# Designing a nanobody against a bacterial thioesterase

The target is a bacterial thioesterase, or possibly one domain of it: MDAFGHINNTVYFRYFENIRMAYFEKTSVNEHKNATQIGPILASTQCQFRAPLTYPDHIHIGTRIKELENIEQGEKRFTMEYAVFSEQQDCIAAKGEGLIVYYNYNEGKSCAIPESILAAFKNL

The starting nanobody, numbered sequentially along its chain, is: QVQLQESGGGLVQAGGSLRLSCAASGNISGIFFMGWYRQAPGKEREFVAGILLGSEYYADSVKGRFTISRDNAKNTVYLQMNSLKPEDTAVYYCAAVLSSKEAAYWGQGTQVTVSS

Predicted starting complex, target first:
Amino acid sequence: MDAFGHINNTVYFRYFENIRMAYFEKTSVNEHKNATQIGPILASTQCQFRAPLTYPDHIHIGTRIKELENIEQGEKRFTMEYAVFSEQQDCIAAKGEGLIVYYNYNEGKSCAIPESILAAFKNL
Amino acid sequence: QVQLQESGGGLVQAGGSLRLSCAASGNISGIFFMGWYRQAPGKEREFVAGILLGSEYYADSVKGRFTISRDNAKNTVYLQMNSLKPEDTAVYYCAAVLSSKEAAYWGQGTQVTVSS
Repeated sequence: MDAFGHINNTVYFRYFENIRMAYFEKTSVNEHKNATQIGPILASTQCQFRAPLTYPDHIHIGTRIKELENIEQGEKRFTMEYAVFSEQQDCIAAKGEGLIVYYNYNEGKSCAIPESILAAFKNL
Repeated sequence: QVQLQESGGGLVQAGGSLRLSCAASGNISGIFFMGWYRQAPGKEREFVAGILLGSEYYADSVKGRFTISRDNAKNTVYLQMNSLKPEDTAVYYCAAVLSSKEAAYWGQGTQVTVSS
């Protein structure tokens, strides 16, 4: 809680990171990166704070890849959407985005999303 | 602007199963959240399960017994309710929240009655 009895605004970015990591685990992104040194980098992120969160509440954090059906083989980038839902208020309390760029750590440059990873995203 | 139509409620014996459906129509492109709430006689409406963007959530009282799912082609969410108990007896309401709207849309509700 900050000095006004609300959660600190930076906490939302921790929520987004946590759900993003879970998404990447579920789609084998982390395993693939460990094997190949090809993996995602967060290039930018933002959050729009729509309603304050206060105790007590049950909150839910959701994510998806924006316009996933439009992402083709060869693409290097995708945007993840995030939302924070407040049960207490029955509303979207915050929403955000994160731009993800795929990166080859051995070559030191951006690269295409691996075909197996893009398939895993579309099958989820 | 969004209409929600629930179906699939009814009477079932304890231990049984039911599948609820909620079809959304109207201006549905901005829906971030769809989910189920329930209200038993003399109690407050409570969250049951929901899908927020691509992520599923469940109330503690239904985890492991209820499964929420979505058919995007039909703009429909489902609640598969297994191992039903008498305390699951309630009117079940579908809810949707748009990214641009502060208040939820609600369906009319469907009665679920679990006899012992």

Every structure and every effect on binding described here comes from computational prediction of the complex, not from measurement.

1. The binder's Gly54, in CDR2, forms a backbone-to-backbone hydrogen bond with the target's Thr63. What does G54S do? The predicted effect is neutral, and the starting nanobody remains the template, the best design so far and the basis for the next swap. Serine keeps that bond and adds another to the Thr63 backbone, with no evident benefit.

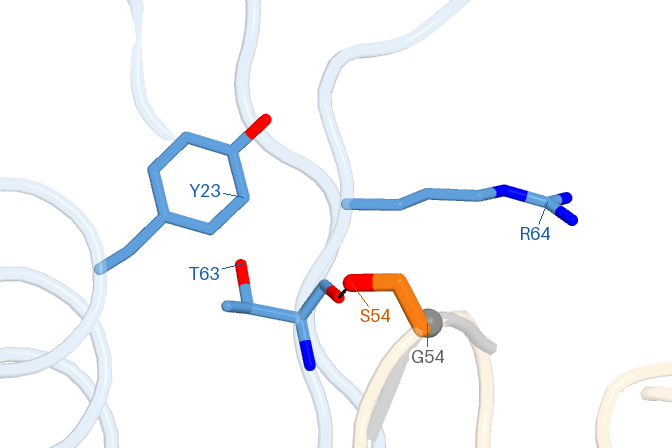
G54S near the target's Tyr23, Thr63 and Arg64, with the old side chain gray, the new one orange and target residues blue. These views use one predicted model apiece and draw its polar contacts as dashes; the text counts only contacts that most of the models share.

2. Leu52, in CDR2, rests against the target's His60, Ile61, Gly62, Ala83 and Phe85. How does L52D fare? It is predicted to diminish binding sharply. The complex can no longer be modelled reliably, probably because burying a charge on this largely nonpolar strand surface costs water contacts that nothing replaces.

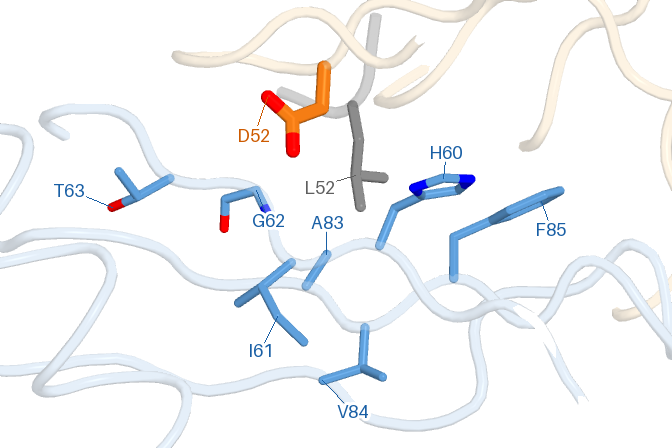
L52D laid onto the template's pose, near the target's His60, Ile61, Gly62, Ala83 and Phe85.

3. Ile31, in CDR1, only grazes the target's Arg64. What follows from I31T? The predicted effect is negative. Threonine makes the same marginal contact, so the contacts do not explain the loss.

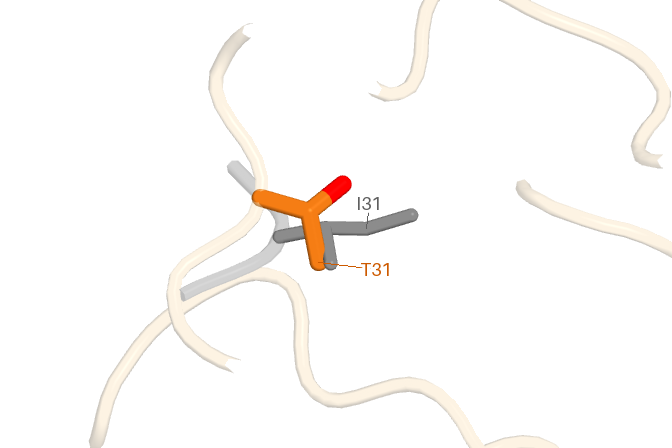
I31T, with no target residue close enough to be drawn.

4. Phe33, in CDR1, leans on the target's Phe85. Tyr57, in CDR2, covers the target's His60 and Ile61 and hydrogen-bonds to the Ile61 backbone. What happens with F33V+Y57R? The predicted effect is strongly negative, and no dependable binding arrangement emerges. Losing two aromatic rings may strip away too much packing, but the swaps cannot be judged separately.

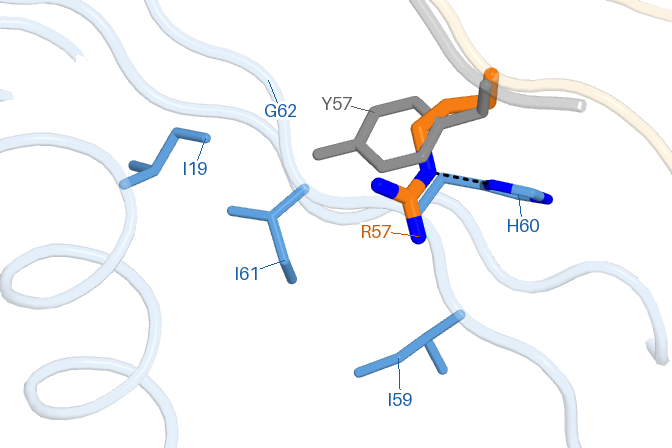
Y57R near the target's Ile19, Ile59, His60, Ile61 and Gly62.

5. Ser55, in CDR2, hydrogen-bonds to the backbone of the target's Thr63. How does S55G compare? This swap is predicted to diminish binding. Glycine makes no lasting contact, and the binder's Tyr57 stops packing against the target's Ile61, although its Ser99 gains a backbone bond to the target's Lys95. A side chain that bonds to Thr63 probably helps hold CDR2 in place.

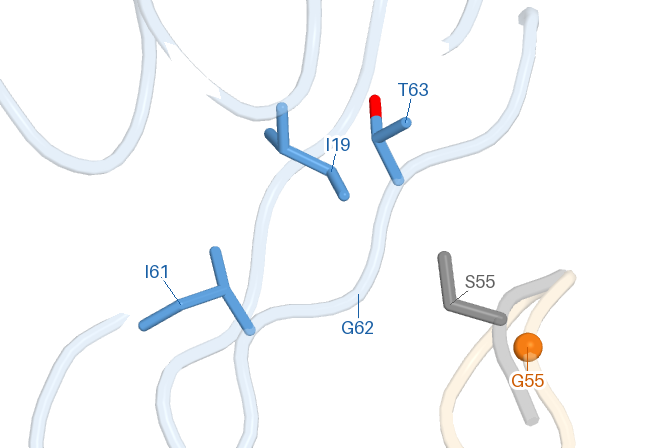
S55G near the target's Ile19, Ile61, Gly62 and Thr63.

6. The binder's Phe33 has one partner, the target's Phe85. What does F33S do? The predicted effect is negative. Serine has no stable contact with the target, and the binder's Tyr57 loses both its packing and its hydrogen bond with the target's Ile61. The ring seems to support neighbouring contacts as well as its own.

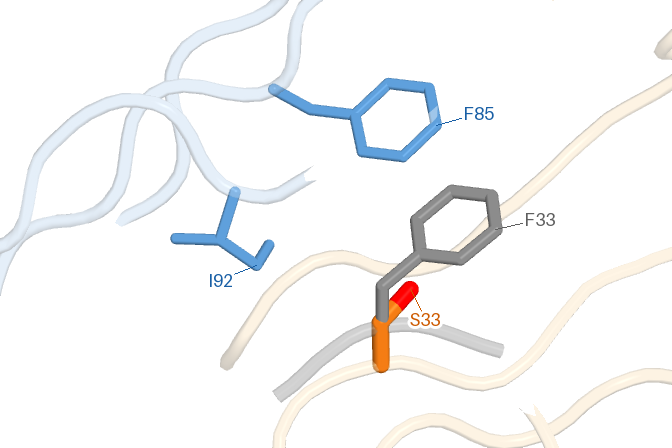
F33S near the target's Phe85 and Ile92.

7. The binder's Ser55 bonds to the target's Thr63, while its Tyr57 engages His60 and Ile61. What comes of S55Q+Y57S? Together they are predicted to diminish binding. Gln55 merely brushes the target's Ile19, Lys26, Ile61 and Gly62, and Ser57 touches and hydrogen-bonds to His60 alone. The binder's Gly54 also loses its bond to Thr63. CDR2 appears to come loose from the target's strand, though either swap could be responsible.

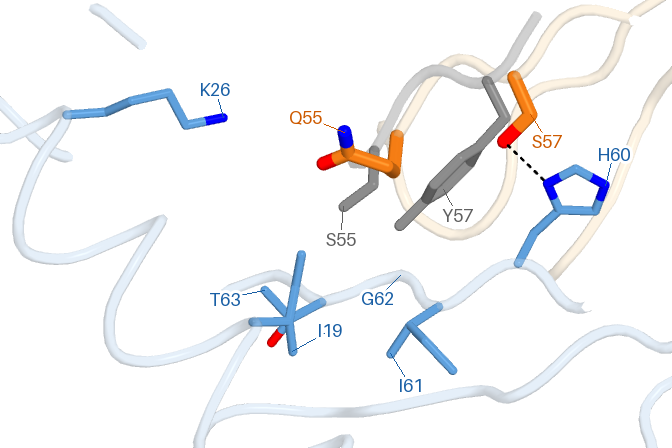
S55Q+Y57S near the target's Ile19, Lys26, His60, Ile61, Gly62 and Thr63.

8. Val97, in CDR3, sits against the target's Ile92. Where does V97S lead? Its predicted effect is strongly negative. Serine still touches Ile92, so the contact partners alone do not account for the drop. A small hydroxyl side chain is probably a poor match for isoleucine compared with valine's branched hydrocarbon.

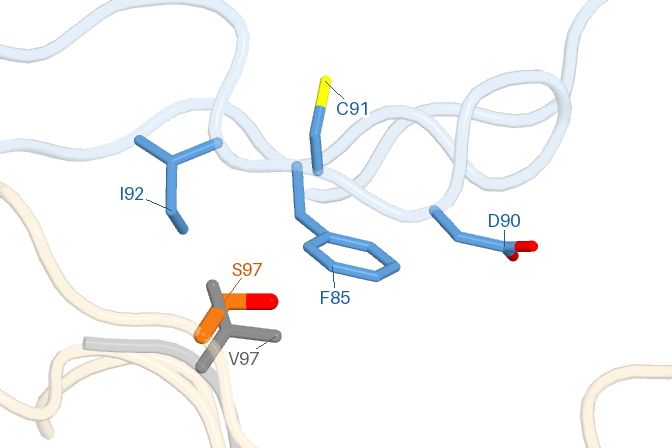
V97S near the target's Phe85, Asp90, Cys91 and Ile92.

9. Phe32, in CDR1, lies against the target's Ala83, Ile92 and Lys95. What does F32W do? It is predicted to boost binding, and this design becomes the template. Tryptophan meets the same three residues. Its broader ring probably covers more of them, including the hydrocarbon stem of the lysine.

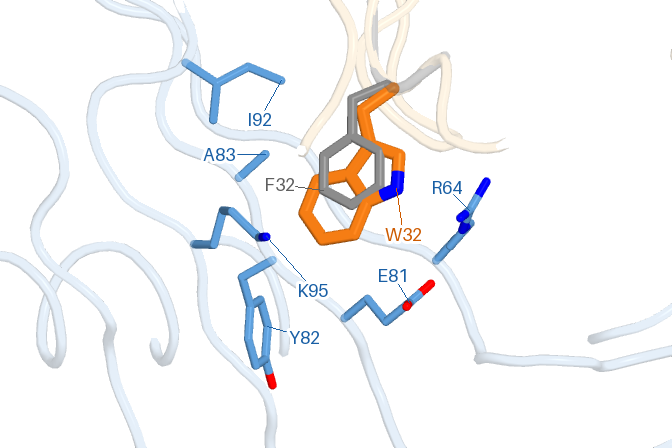
F32W near the target's Arg64, Glu81, Ala83, Ile92 and Lys95.

10. In the template, Ser99 of CDR3 uses its backbone to hydrogen-bond to the target's Arg50 and Lys95, and it also packs against Lys95. How does S99R fare? The predicted effect is negative. The Arg50 bond survives, but the Lys95 bond goes and arginine brings a positive charge close to that lysine. Repulsion may contribute, as may the extra bulk.

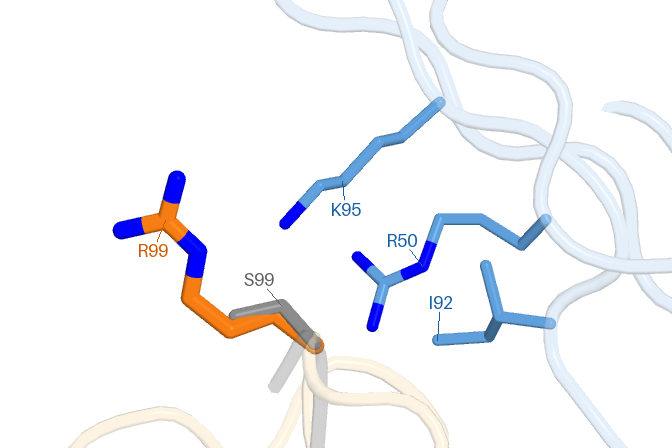
S99R near the target's Arg50, Ile92 and Lys95.

11. The binder's Leu52 contacts the target's His60, Ile61, Gly62, Ala83 and Phe85. What follows from L52W? A large loss of binding is predicted, with no trustworthy placement of the nanobody. Tryptophan is probably too big for the space leucine fills. Taken with L52D, this suggests that both size and nonpolar character matter here.

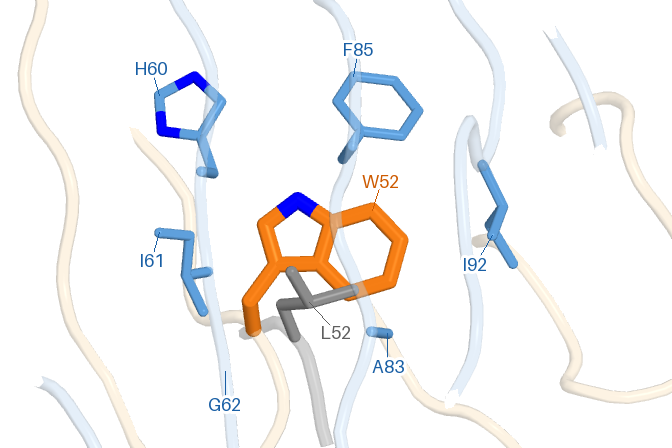
L52W near the target's His60, Ile61, Gly62, Ala83, Phe85 and Ile92.

12. The binder's Leu52 occupies that same patch, and its Ser99 bonds to the target's Arg50 and Lys95. What happens with L52E+S99T? The pair is predicted to diminish binding severely, leaving the arrangement of the complex uncertain. By analogy with L52D, the charge at position 52 is the likelier cause, but this design does not separate it from the effect of threonine.

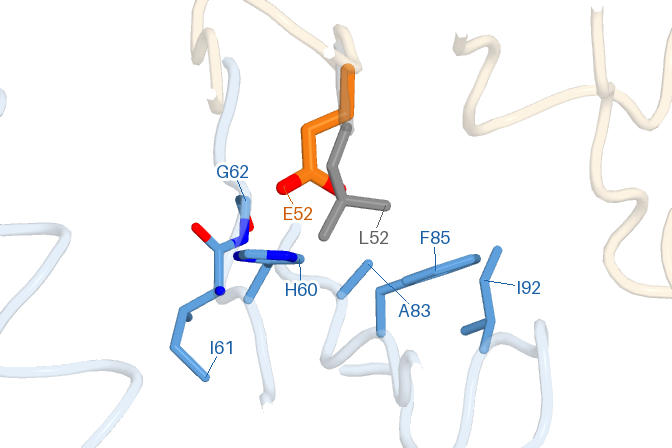
L52E laid onto the template's pose, near the target's His60, Ile61, Gly62, Ala83 and Phe85.

13. The binder's Trp32 covers the target's Ala83, Ile92 and Lys95. How does W32E compare? The predicted effect is negative. Glutamate forms a salt bridge with Lys95, but gives up the ring's packing and sits near the like charge of the target's Glu81. The binder's Leu52 gains contact with Ile92, while its Val97 loses contact with the target's Phe85. One ion pair apparently cannot replace a broad aromatic surface.

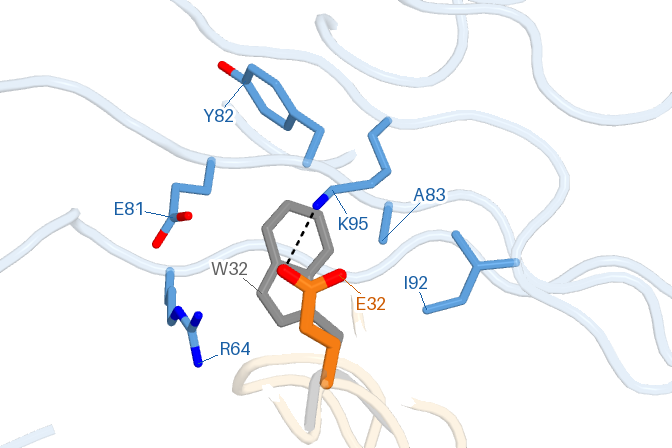
W32E near the target's Arg64, Glu81, Ala83, Ile92 and Lys95.

14. Lys101, in CDR3, makes only glancing contact with the target's Arg50. What does K101Q do? Predicted binding is essentially unchanged, and the template stays as it is. Glutamine touches Arg50 just as lightly, which suggests that the lysine's charge matters little in this arrangement.

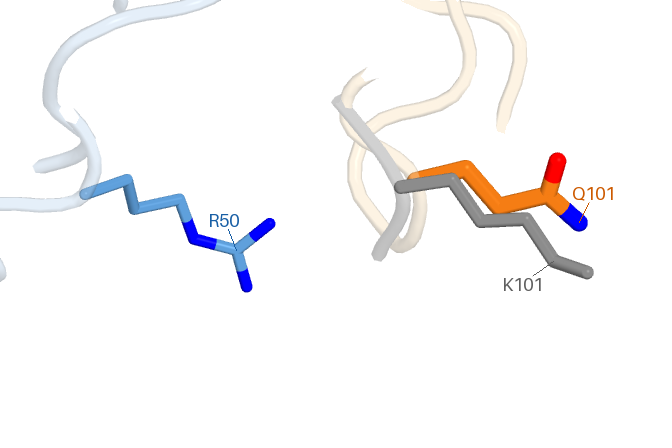
K101Q near the target's Arg50.

15. The binder's Ser99 bonds through its backbone to the target's Arg50 and Lys95 and rests on the latter. What comes of S99Y? This swap is predicted to diminish binding. Tyrosine retains all those contacts, so they offer no explanation. Since uncharged tyrosine and charged arginine both do worse than serine, the position may simply prefer a small side chain.

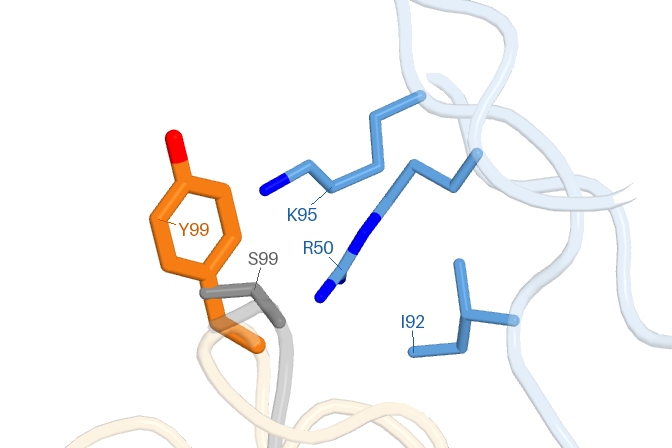
S99Y near the target's Arg50, Ile92 and Lys95.

16. In the template, Ser55 touches the target's Gly62 and hydrogen-bonds to the Thr63 backbone. How does S55N fare? The predicted effect is positive, and the swap joins F32W in the template. Asparagine keeps both contacts and reaches the target's Ile19, on a helix. Elsewhere, the binder's Lys101 gains a backbone bond to the target's Arg50 and its Trp106 meets Asp90, while its Val97 leaves Phe85. Asparagine may be long enough to add packing yet short enough to keep the Thr63 bond, which glutamine lacked in the paired design.

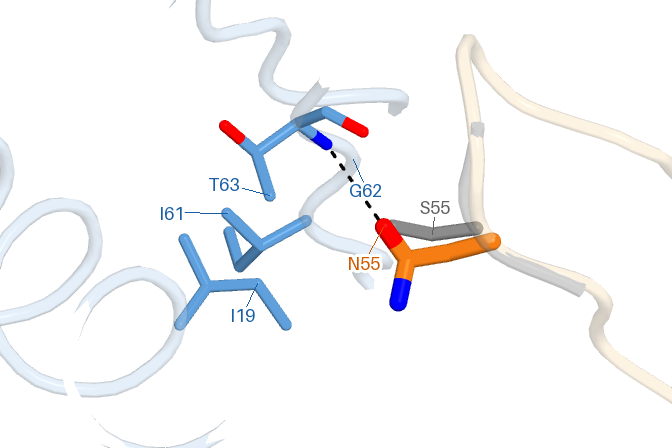
S55N near the target's Ile19, Ile61, Gly62 and Thr63.

17. The binder's Tyr57 lies on the target's His60 and Ile61 and bonds to the Ile61 backbone. Where does Y57D lead? The predicted effect is neutral, so the template keeps tyrosine. Aspartate hydrogen-bonds to His60 instead. In the framework, Tyr37 trades its bond to the target's Asp90 for a bond and packing with Glu87, and Phe47 gains contact with the target's His58. Meanwhile, the binder's Trp32 loses its packing on the target's Glu81 and Ile92. Gains and losses seem to cancel, so the ring at position 57 is apparently not essential.

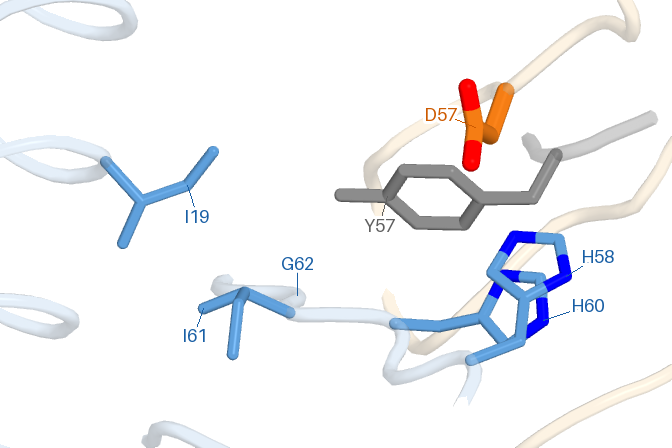
Y57D near the target's Ile19, His58, His60, Ile61 and Gly62.

18. In the template's CDR3, Lys101 bonds through its backbone to the target's Arg50, and Glu102 only skims the target's Arg50, Asp90 and Cys91. What happens with K101E+E102L? The pair is predicted to boost binding, and both swaps enter the template. Glu101 keeps the backbone bond, while Leu102 settles against the target's Arg50, Ala51 and Cys91. The added packing, the removal of an acid near Asp90 and a negative charge near Arg50 could all help, but neither swap is tested alone.

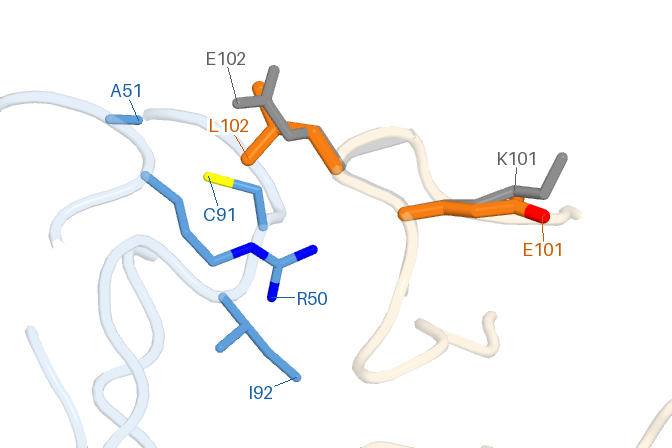
K101E+E102L near the target's Arg50, Ala51, Cys91 and Ile92.

The best design overall carries F32W+S55N+K101E+E102L. It is predicted to bind far better than the starting nanobody, and its interface is modelled with confidence.

Its sequence is: QVQLQESGGGLVQAGGSLRLSCAASGNISGIWFMGWYRQAPGKEREFVAGILLGNEYYADSVKGRFTISRDNAKNTVYLQMNSLKPEDTAVYYCAAVLSSELAAYWGQGTQVTVSS

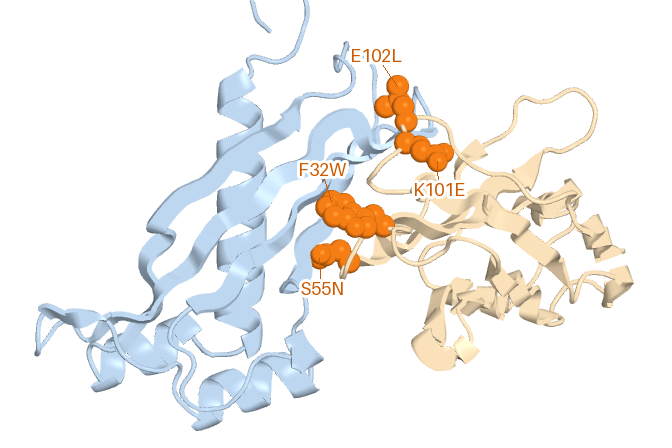
The final complex, with the target pale blue, the binder pale orange and the side chains that differ from the start shown as orange spheres.

Against this target, the predictions favor well-fitted nonpolar side chains over the strand surface formed by its Gly62, Ala83, Phe85 and Ile92. That means leucine at binder position 52, a large aromatic ring at 32, phenylalanine at 33 and valine at 97. The binder's Leu53 also covers much of this surface, though it is never varied.

Around that core, the predictions favor hydrogen bonds that involve backbone atoms. The binder's Gly54 and Asn55 hold the target's Thr63, and its Ser99 and Glu101 hold Arg50, with Ser99 also reaching Lys95. Glu101 and Leu102 are favored as a pair, the leucine adding packing on the target's loop at Arg50 and Ala51. The unaltered framework residues Tyr37, Arg45 and Trp106 engage the target's Asp90, and Phe47 meets Glu87. There is some latitude for serine at binder position 54, aspartate at 57 and glutamine at 101.

The predictions argue most strongly against an acid or a bulky ring at binder position 52 and serine at 97. They also disfavor threonine at 31, an acid at 32, serine at 33, glycine at 55 and large side chains at 99.